# Fitting a nanobody to a formaldehyde-activating protein

A surface that mixes aromatic and aliphatic side chains with acidic loops poses an awkward chemical problem. A binder must cover the greasy parts without stripping water from charged groups and leaving them unpartnered. Here that surface belonged to the glutathione-dependent formaldehyde-activating protein of Hyphomonas, and the binder was a nanobody.

Target sequence: MAERMKGRCLCGAVQFEGTLKDGDEFGVCHCNTCQHWNGGPGMATEMVSMNISGESHLTWYSSSEWAERGFCAGCGSNLFYRLKENRDLYFVQVGCLDEPGRLTLAEHIFIEEMPGHYDFTGNAPRLTGAEFLARLQGE

Starting nanobody: EVQLVESGGGLVQAGGSLRLSCAASGSISGVFMVGWYRQAPGKQRVVVASINYRGSLYYSNSVKGRFTISRDNAKNTVYLQMNSLKPEDTAVYYCWLLLRPDEGYWGQGTQVTVSS

In silico complex, binder last:
Amino acid sequence: MAERMKGRCLCGAVQFEGTLKDGDEFGVCHCNTCQHWNGGPGMATEMVSMNISGESHLTWYSSSEWAERGFCAGCGSNLFYRLKENRDLYFVQVGCLDEPGRLTLAEHIFIEEMPGHYDFTGNAPRLTGAEFLARLQGE
Amino acid sequence: EVQLVESGGGLVQAGGSLRLSCAASGSISGVFMVGWYRQAPGKQRVVVASINYRGSLYYSNSVKGRFTISRDNAKNTVYLQMNSLKPEDTAVYYCWLLLRPDEGYWGQGTQVTVSS
């Protein structure tokens, strides 16, 4: 049974609630694009059935032909990634959730792009792009 | 450099079926998301179906229940099974692949025409 989760930007002007699509799991993407947007790795979980309040404070940056990234115009909190043509599915930054500790880390992707100055505890799989590709093909 | 080649398009009567294939080749270092878009005459390209890196599936409401995306991991190929086709499904269908969240590629497109 998928659970609802609430979250917000730092200043509270953007608030949201949605259903965790992947249960209580999140992933870490170490790719260069996530590093540039977050100032660190992307730690995100998929959410659907989103209800967002304060949308007048939410800005969408067109990060590519396919995708946009949502942030609060007031405080700058990076909140969302979604496809422009699939606006029902959100990748939500886990740190913006009200109860981020309920989620467990399922895997790291693009581990070869992780800078050497940080690391993570635990034994979640650490996939290179090639290993991630092979897993996608093999699942 | 990534190349995507679609095949399987054609002319079909309403109510019929087609299966599209997309073969991916080149320097594929990862796949964040892969799937199908379509572009009807005079309209913008829109998403039909996709699979992301966690295996999460998406279908647009207009095709849900009629289309199925799948893959053959051994052949680096993604499929779109299109059943119960309607004239409004007439479009050029494009395979697309995101290597990373903001880095992607389009295929050449394959025409699907559904006659009444």
């Amino acid at each position: 049974m998928a659970e609802r989760m609430k979250g917000r930007c730092l200043c509270g002007a953007v608030q949201f609630e949605g259903t965790l699509k992947d249960g209580d799991e999140f992933g870490v993407c170490h790719c260069n694009t996530c590093q540039h947007w977050n100032g660190g790795p992307g730690m995100a979980t998929e959410m659907v059935s989103m209800n967002i309040s304060g949308e007048s404070h939410l800005t969408w940056y067109s990060s590519s032909e396919w995708a946009e990234r949502g942030f609060c115009a007031g405080c700058g909190s990076n909140l969302f990634y979604r496809l422009k043509e699939n606006r029902d599915l959100y990748f939500v930054q886990v740190g913006c959730l009200d109860e981020p500790g309920r989620l467990t880390l399922a895997e790291h992707i693009f581990i070869e792009e992780m800078p050497g100055h940080y690391d993570f505890t635990g034994n979640a799989p650490r996939l290179t792009g090639a290993e991630f590709l092979a897993r996608l093909q093999g699942e | 450099e990534v190349q995507l080649v679609e095949s399987g398009g054609g002319l079909v009567q309403a109510g019929g079926s087609l299966r599209l294939s997309c073969a991916a080749s080149g320097s594929i270092s990862g796949v964040f998301m892969v799937g199908w878009y379509r572009q009807a005459p005079g309209k913008q390209r829109v998403v039909v179906a996709s699979i992301n890196y966690r295996g999460s599936l998406y279908y647009s409401n207009s095709v849900k229940g009629r289309f199925t995306i799948s893959r053959d991991n051994a052949k680096n190929t993604v499929y779109l099974q299109m059943n119960s086709l309607k004239p409004e499904d007439t479009a050029v269908y494009y395979c697309w692949l995101l290597l990373r969240p903001d880095e992607g590629y389009w295929g050449q497109g394959t025409q699907v025409t559904v006659s009444s």

Every structure and outcome below came from computational prediction, not from experiment. Residues are numbered sequentially along each chain, rather than by an antibody scheme. In each trial, a script mutated the parent, the best design so far, in its binding loops (CDR1, CDR2 or CDR3).

## Trial 1: Tyr58 to Thr

Tyr58, in the binder's CDR2, rested against target Asn86. Swapping it for threonine was expected to make little difference, so the parent stayed. The smaller residue only grazed target Lys21, Asn86 and Leu89, suggesting that the ring had contributed little.

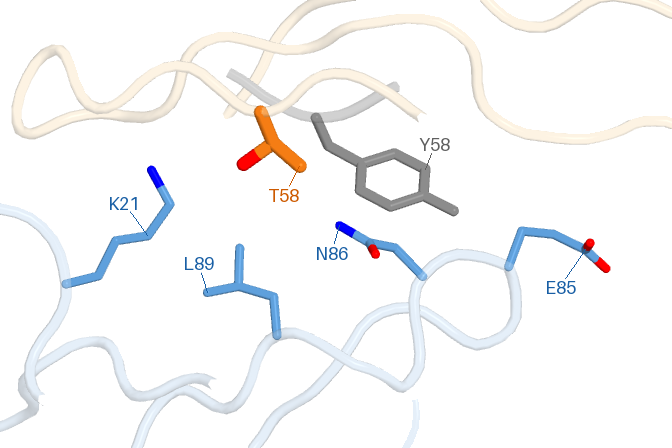
Tyr58 to Thr, with the old side chain gray, the new one orange, and target Lys21, Glu85, Asn86 and Leu89 blue. The close-ups each come from a single predicted structure, whose polar contacts are dashed; the text goes by what most predictions agree on, which may be fewer bonds.

## Trial 2: Leu98 to Tyr

In CDR3, Leu98 lay against target Trp66. Tyrosine here was expected to hurt and was dropped. It touched target Trp66 and Leu83 and hydrogen-bonded to Ser64 and the Trp66 backbone, but binder Trp106 lost its hydrogen bond to target Glu65. Accommodating the larger ring may have cost more than the new contacts repaid.

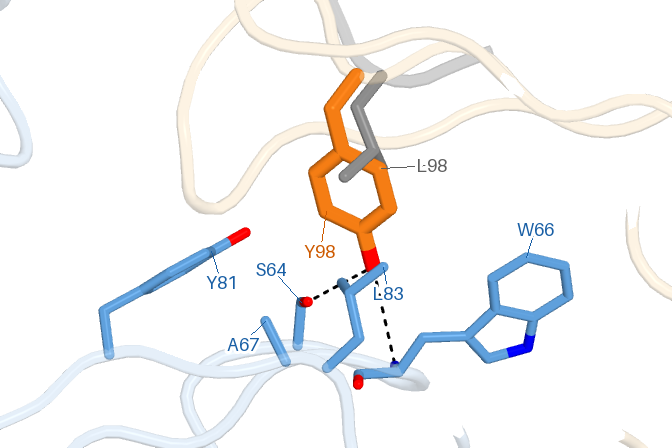
Leu98 to Tyr beside target Ser64, Trp66 and Leu83.

## Trial 3: Ser56 to Trp and Tyr58 to Thr

Within CDR2, Ser56 hydrogen-bonded to target Glu46, while Tyr58 met target Asn86. Together the mutations were expected to hurt, and neither was kept. Trp56 leaned on target Asp22 without bonding to Glu46, and Thr58 hydrogen-bonded to target Lys21. Since Thr58 alone had been neutral, trading a small hydrogen-bond donor for bulky tryptophan was the likelier cause.

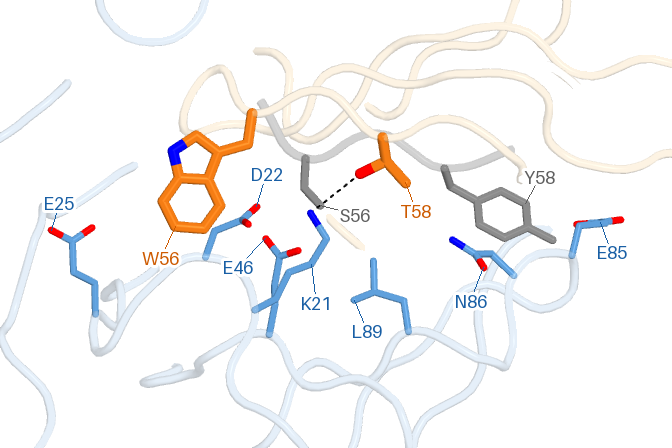
Ser56 to Trp and Tyr58 to Thr near target Lys21, Asp22, Glu46 and Asn86.

## Trial 4: Pro101 to Ile and Asp102 to Val

Pro101 of CDR3 nestled against target Cys31 and Tyr81, its backbone hydrogen-bonding to the latter. Neighbouring Asp102 hydrogen-bonded to target Ser63 and formed a salt bridge with Arg69. This pair of mutations was expected to hurt badly and was discarded. No reliable binding arrangement emerged, so the loss of proline's rigidity, aspartate's charge or both could have been responsible.

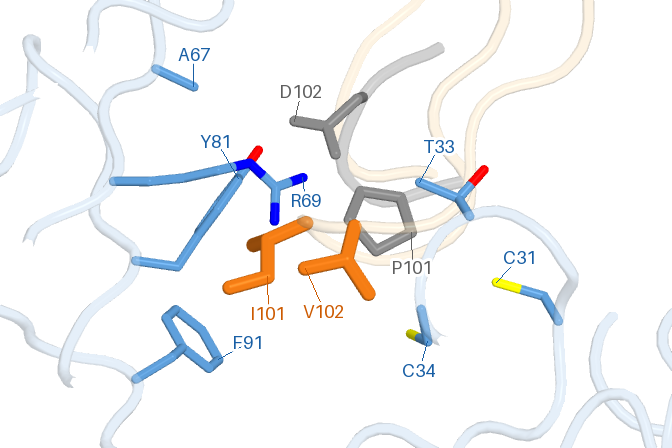
Pro101 to Ile and Asp102 to Val with target Cys31, Arg69 and Tyr81.

## Trial 5: Asn52 to Ser

Asn52, in CDR2, hydrogen-bonded to target Glu46. Serine was expected to help, and this design became the parent. Ser52 preserved the bond, while binder Tyr58 gained one to target Asp88. The shorter donor may have satisfied the carboxylate with less crowding.

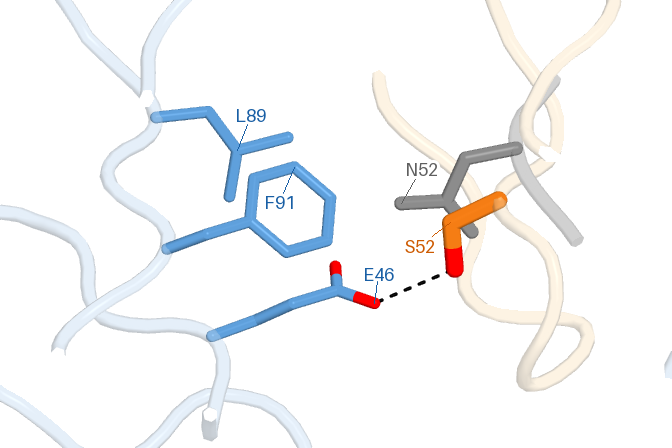
Asn52 to Ser near target Glu46, Leu89 and Phe91.

## Trial 6: Pro101 to Tyr and Gly104 to Trp

In this parent's CDR3, Pro101 contacted target Cys29, Cys31 and Tyr81, and Gly104 brushed target Trp66. The aromatic replacements were expected to hurt greatly and were not retained. The complex could not be modelled with confidence. Added bulk or a changed loop shape was a plausible cause, but neither mutation could be singled out.

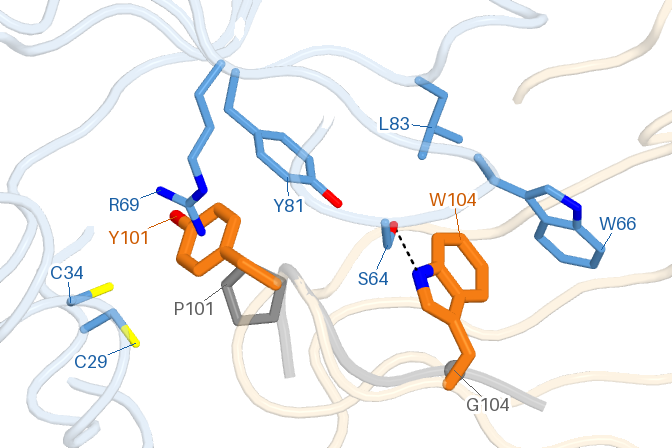
Pro101 to Tyr and Gly104 to Trp with target Cys29, Trp66 and Tyr81.

## Trial 7: Tyr53 to Val

The ring of CDR2's Tyr53 lay against target Ile109 and Phe132. Valine was expected to hurt severely, leaving the parent in place. It touched target Phe91 and Phe132 but not Ile109, and binder Ile28 lost contact with target Leu133. A short, branched side chain probably could not fill this hydrophobic patch as the ring had.

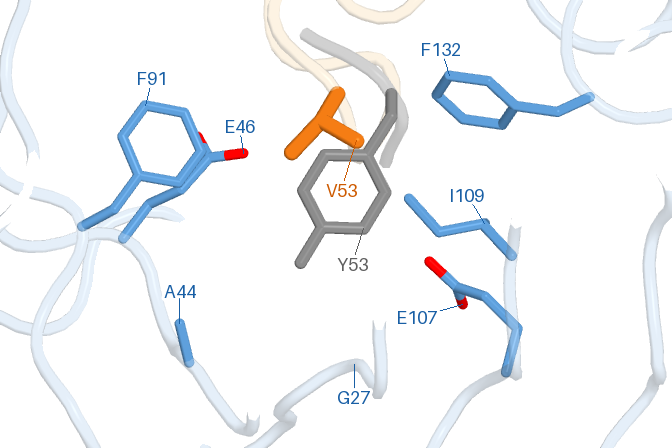
Tyr53 to Val among target Phe91, Ile109 and Phe132.

## Trial 8: Pro101 to Trp

Binder Pro101, seated against target Cys29, Cys31 and Tyr81, was now mutated alone. Tryptophan was expected to hurt badly and was rejected. Again, no dependable placement was found. Changing this position was therefore enough to do the damage, perhaps because proline's compact ring both fitted the site and oriented the backbone toward target Tyr81.

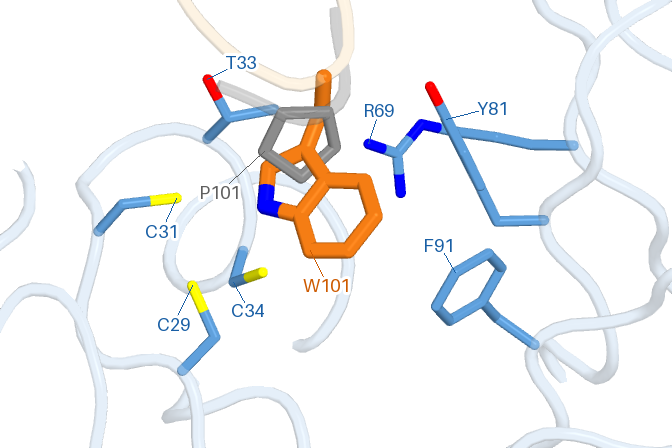
Pro101 to Trp beside target Cys29, Cys31 and Tyr81.

## Trial 9: Arg54 to Val

From CDR2, Arg54 formed salt bridges with target Asp22, Glu25 and Glu107. Valine was expected neither to help nor to hurt, and arginine stayed. Val54 merely skimmed the target, while binder Ile28 and Val31 gained contacts with target Gly129. Those gains may have compensated, or the bridges may have been worth little in competition with water.

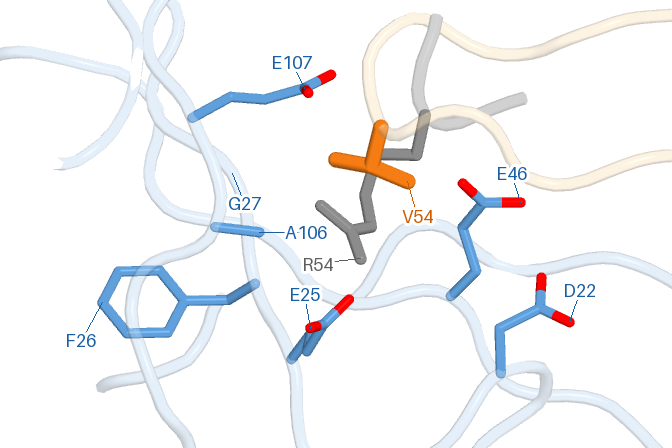
Arg54 to Val near target Asp22, Glu25 and Glu107.

## Trial 10: Asp102 to Gln

Asp102 in CDR3 touched target Thr33, hydrogen-bonded to Ser63 and paired with Arg69. The neutral amide was expected to hurt and was set aside. Gln102 still engaged target Thr33 and Ser63, even adding a bond to the Ser63 backbone, but the salt bridge was gone. Extra hydrogen bonding apparently could not replace the charge.

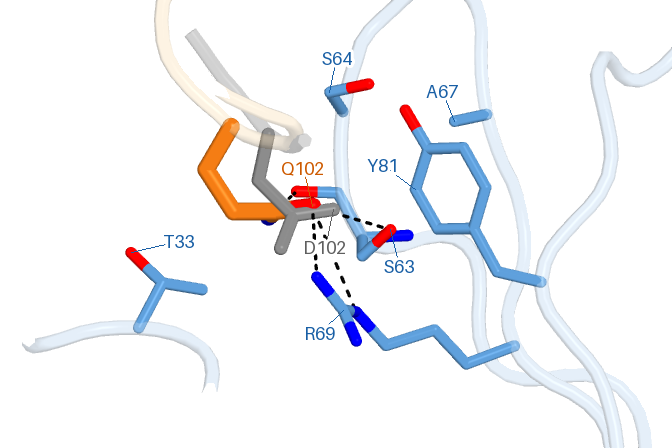
Asp102 to Gln with target Thr33, Ser63 and Arg69.

## Trial 11: Tyr58 to Thr and Leu99 to Glu

Binder Tyr58 now hydrogen-bonded to target Asn86 and Asp88, while Leu99 in CDR3 scarcely reached target Phe110. The combination was expected to help, and both mutations entered the parent. Thr58 settled against target Leu89, and Glu99 remained at the fringe of target Phe110. These contacts did not explain the gain. Thr58 had been neutral in a different parent, so neither mutation could take sole credit.

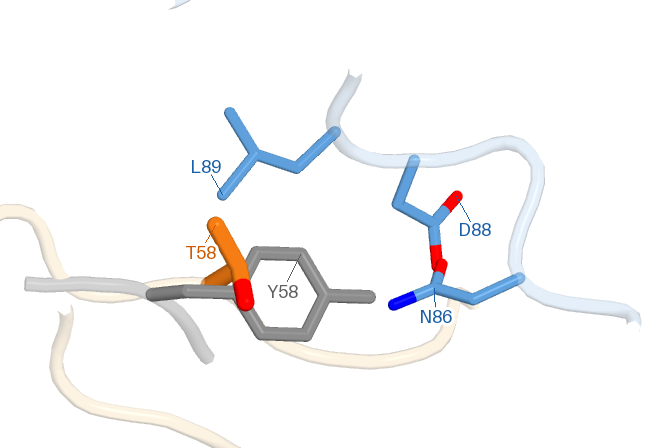
Tyr58 to Thr beside target Asn86, Asp88 and Leu89.

## Trial 12: Leu57 to Ser

Leu57 of CDR2 hydrogen-bonded to target Lys21 through its backbone. Serine was expected to leave things much the same and was not adopted. The bond survived, probably because it did not depend on the leucine side chain.

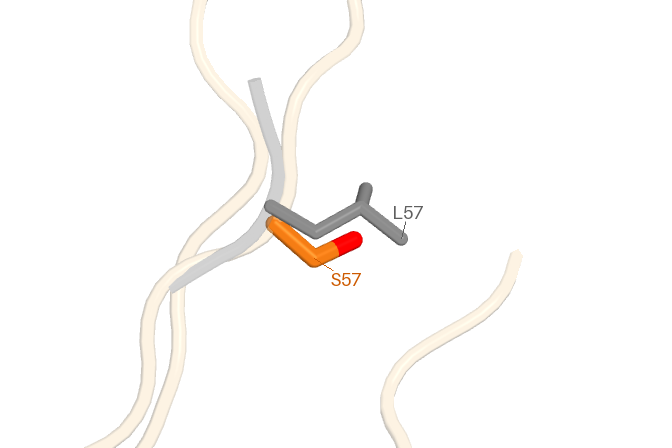
Leu57 to Ser, with no target residue near enough to draw.

## Trial 13: Tyr53 to His and Thr58 to Asn

In CDR2, Tyr53 contacted target Phe91, Ile109 and Phe132, and Thr58 met target Leu89. These mutations were expected to hurt, so the parent stood. His53 lost target Phe91, whereas Asn58 kept target Leu89 and hydrogen-bonded to Lys21. A smaller, more polar ring may have suited the hydrophobic patch less well, although its effect was not isolated.

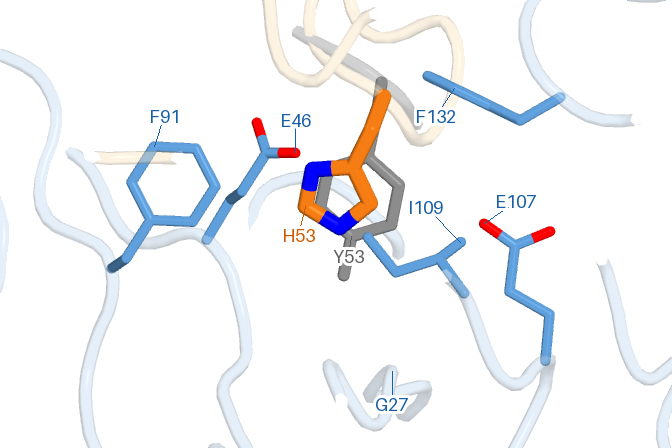
Tyr53 to His among target Phe91, Ile109 and Phe132.

## Trial 14: Gly30 to Ser

Gly30, in CDR1, made only glancing contact with target Phe110 and Gly129. Serine was expected to help and was carried forward. It pressed against both residues and hydrogen-bonded to the Gly129 backbone. A small polar side chain plausibly filled spare room at the start of this target helix.

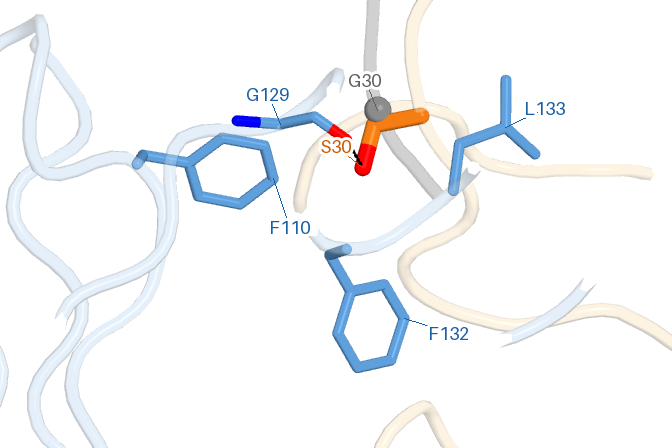
Gly30 to Ser near target Phe110, Gly129, Phe132 and Leu133.

## Trial 15: Leu57 to Ile and Gly104 to Val

Binder Leu57 held its backbone bond to target Lys21, and binder Gly104 lightly touched target Trp66. The pair of mutations was expected to hurt greatly and was discarded. Ile57 kept the bond and Val104 lay against Trp66, but the nanobody shifted, and its Ser30 lost hold of target Gly129. Added bulk at position 104 may have forced the move, though Ile57 could not be excluded.

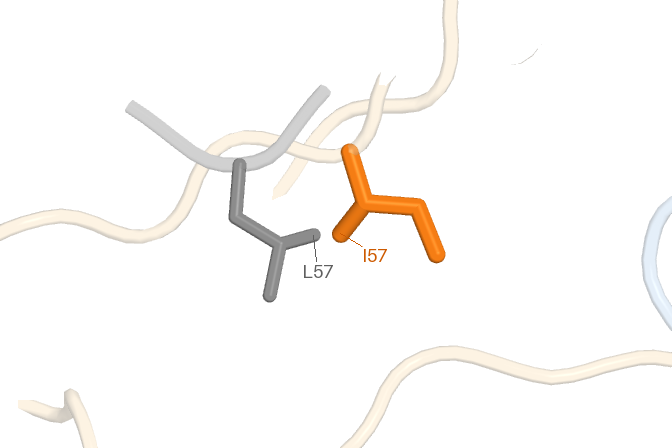
Leu57 to Ile, with no target residue within drawing range.

## What this target wants from a binder

The best design came from trial 14 and combined Gly30 to Ser, Asn52 to Ser, Tyr58 to Thr and Leu99 to Glu. Together, these were expected to help greatly relative to the start, and the interface was modelled with confidence.

Best design: EVQLVESGGGLVQAGGSLRLSCAASGSISSVFMVGWYRQAPGKQRVVVASISYRGSLTYSNSVKGRFTISRDNAKNTVYLQMNSLKPEDTAVYYCWLLERPDEGYWGQGTQVTVSS

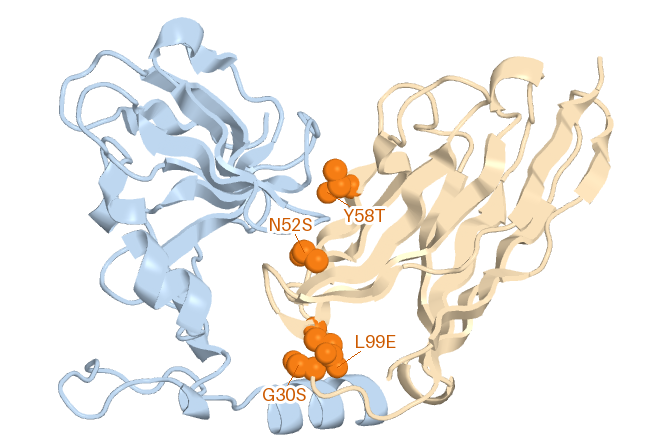
The whole final complex, with the target pale blue, the binder pale orange and the mutated side chains as orange spheres.

The predictions favored an interface carried by binder Tyr53, Pro101 and Asp102. These supplied a large aromatic ring for target Phe91, Ile109 and Phe132, a compact proline against target Cys29, Cys31 and Tyr81, and a negative charge facing target Arg69. Around them, small hydroxyl side chains fared well: binder Ser52 and Ser56 at target Glu46, and binder Ser30 at target Gly129. Binder Thr58 and Glu99 were favored as a pair, while position 54 tolerated valine and position 57 serine.

The predictions disfavored replacing binder Pro101, shrinking Tyr53, neutralizing Asp102, and placing tyrosine at 98 or, probably, tryptophan at 56. Glycine remained the cautious choice at 104, although larger residues there were tested only alongside other mutations.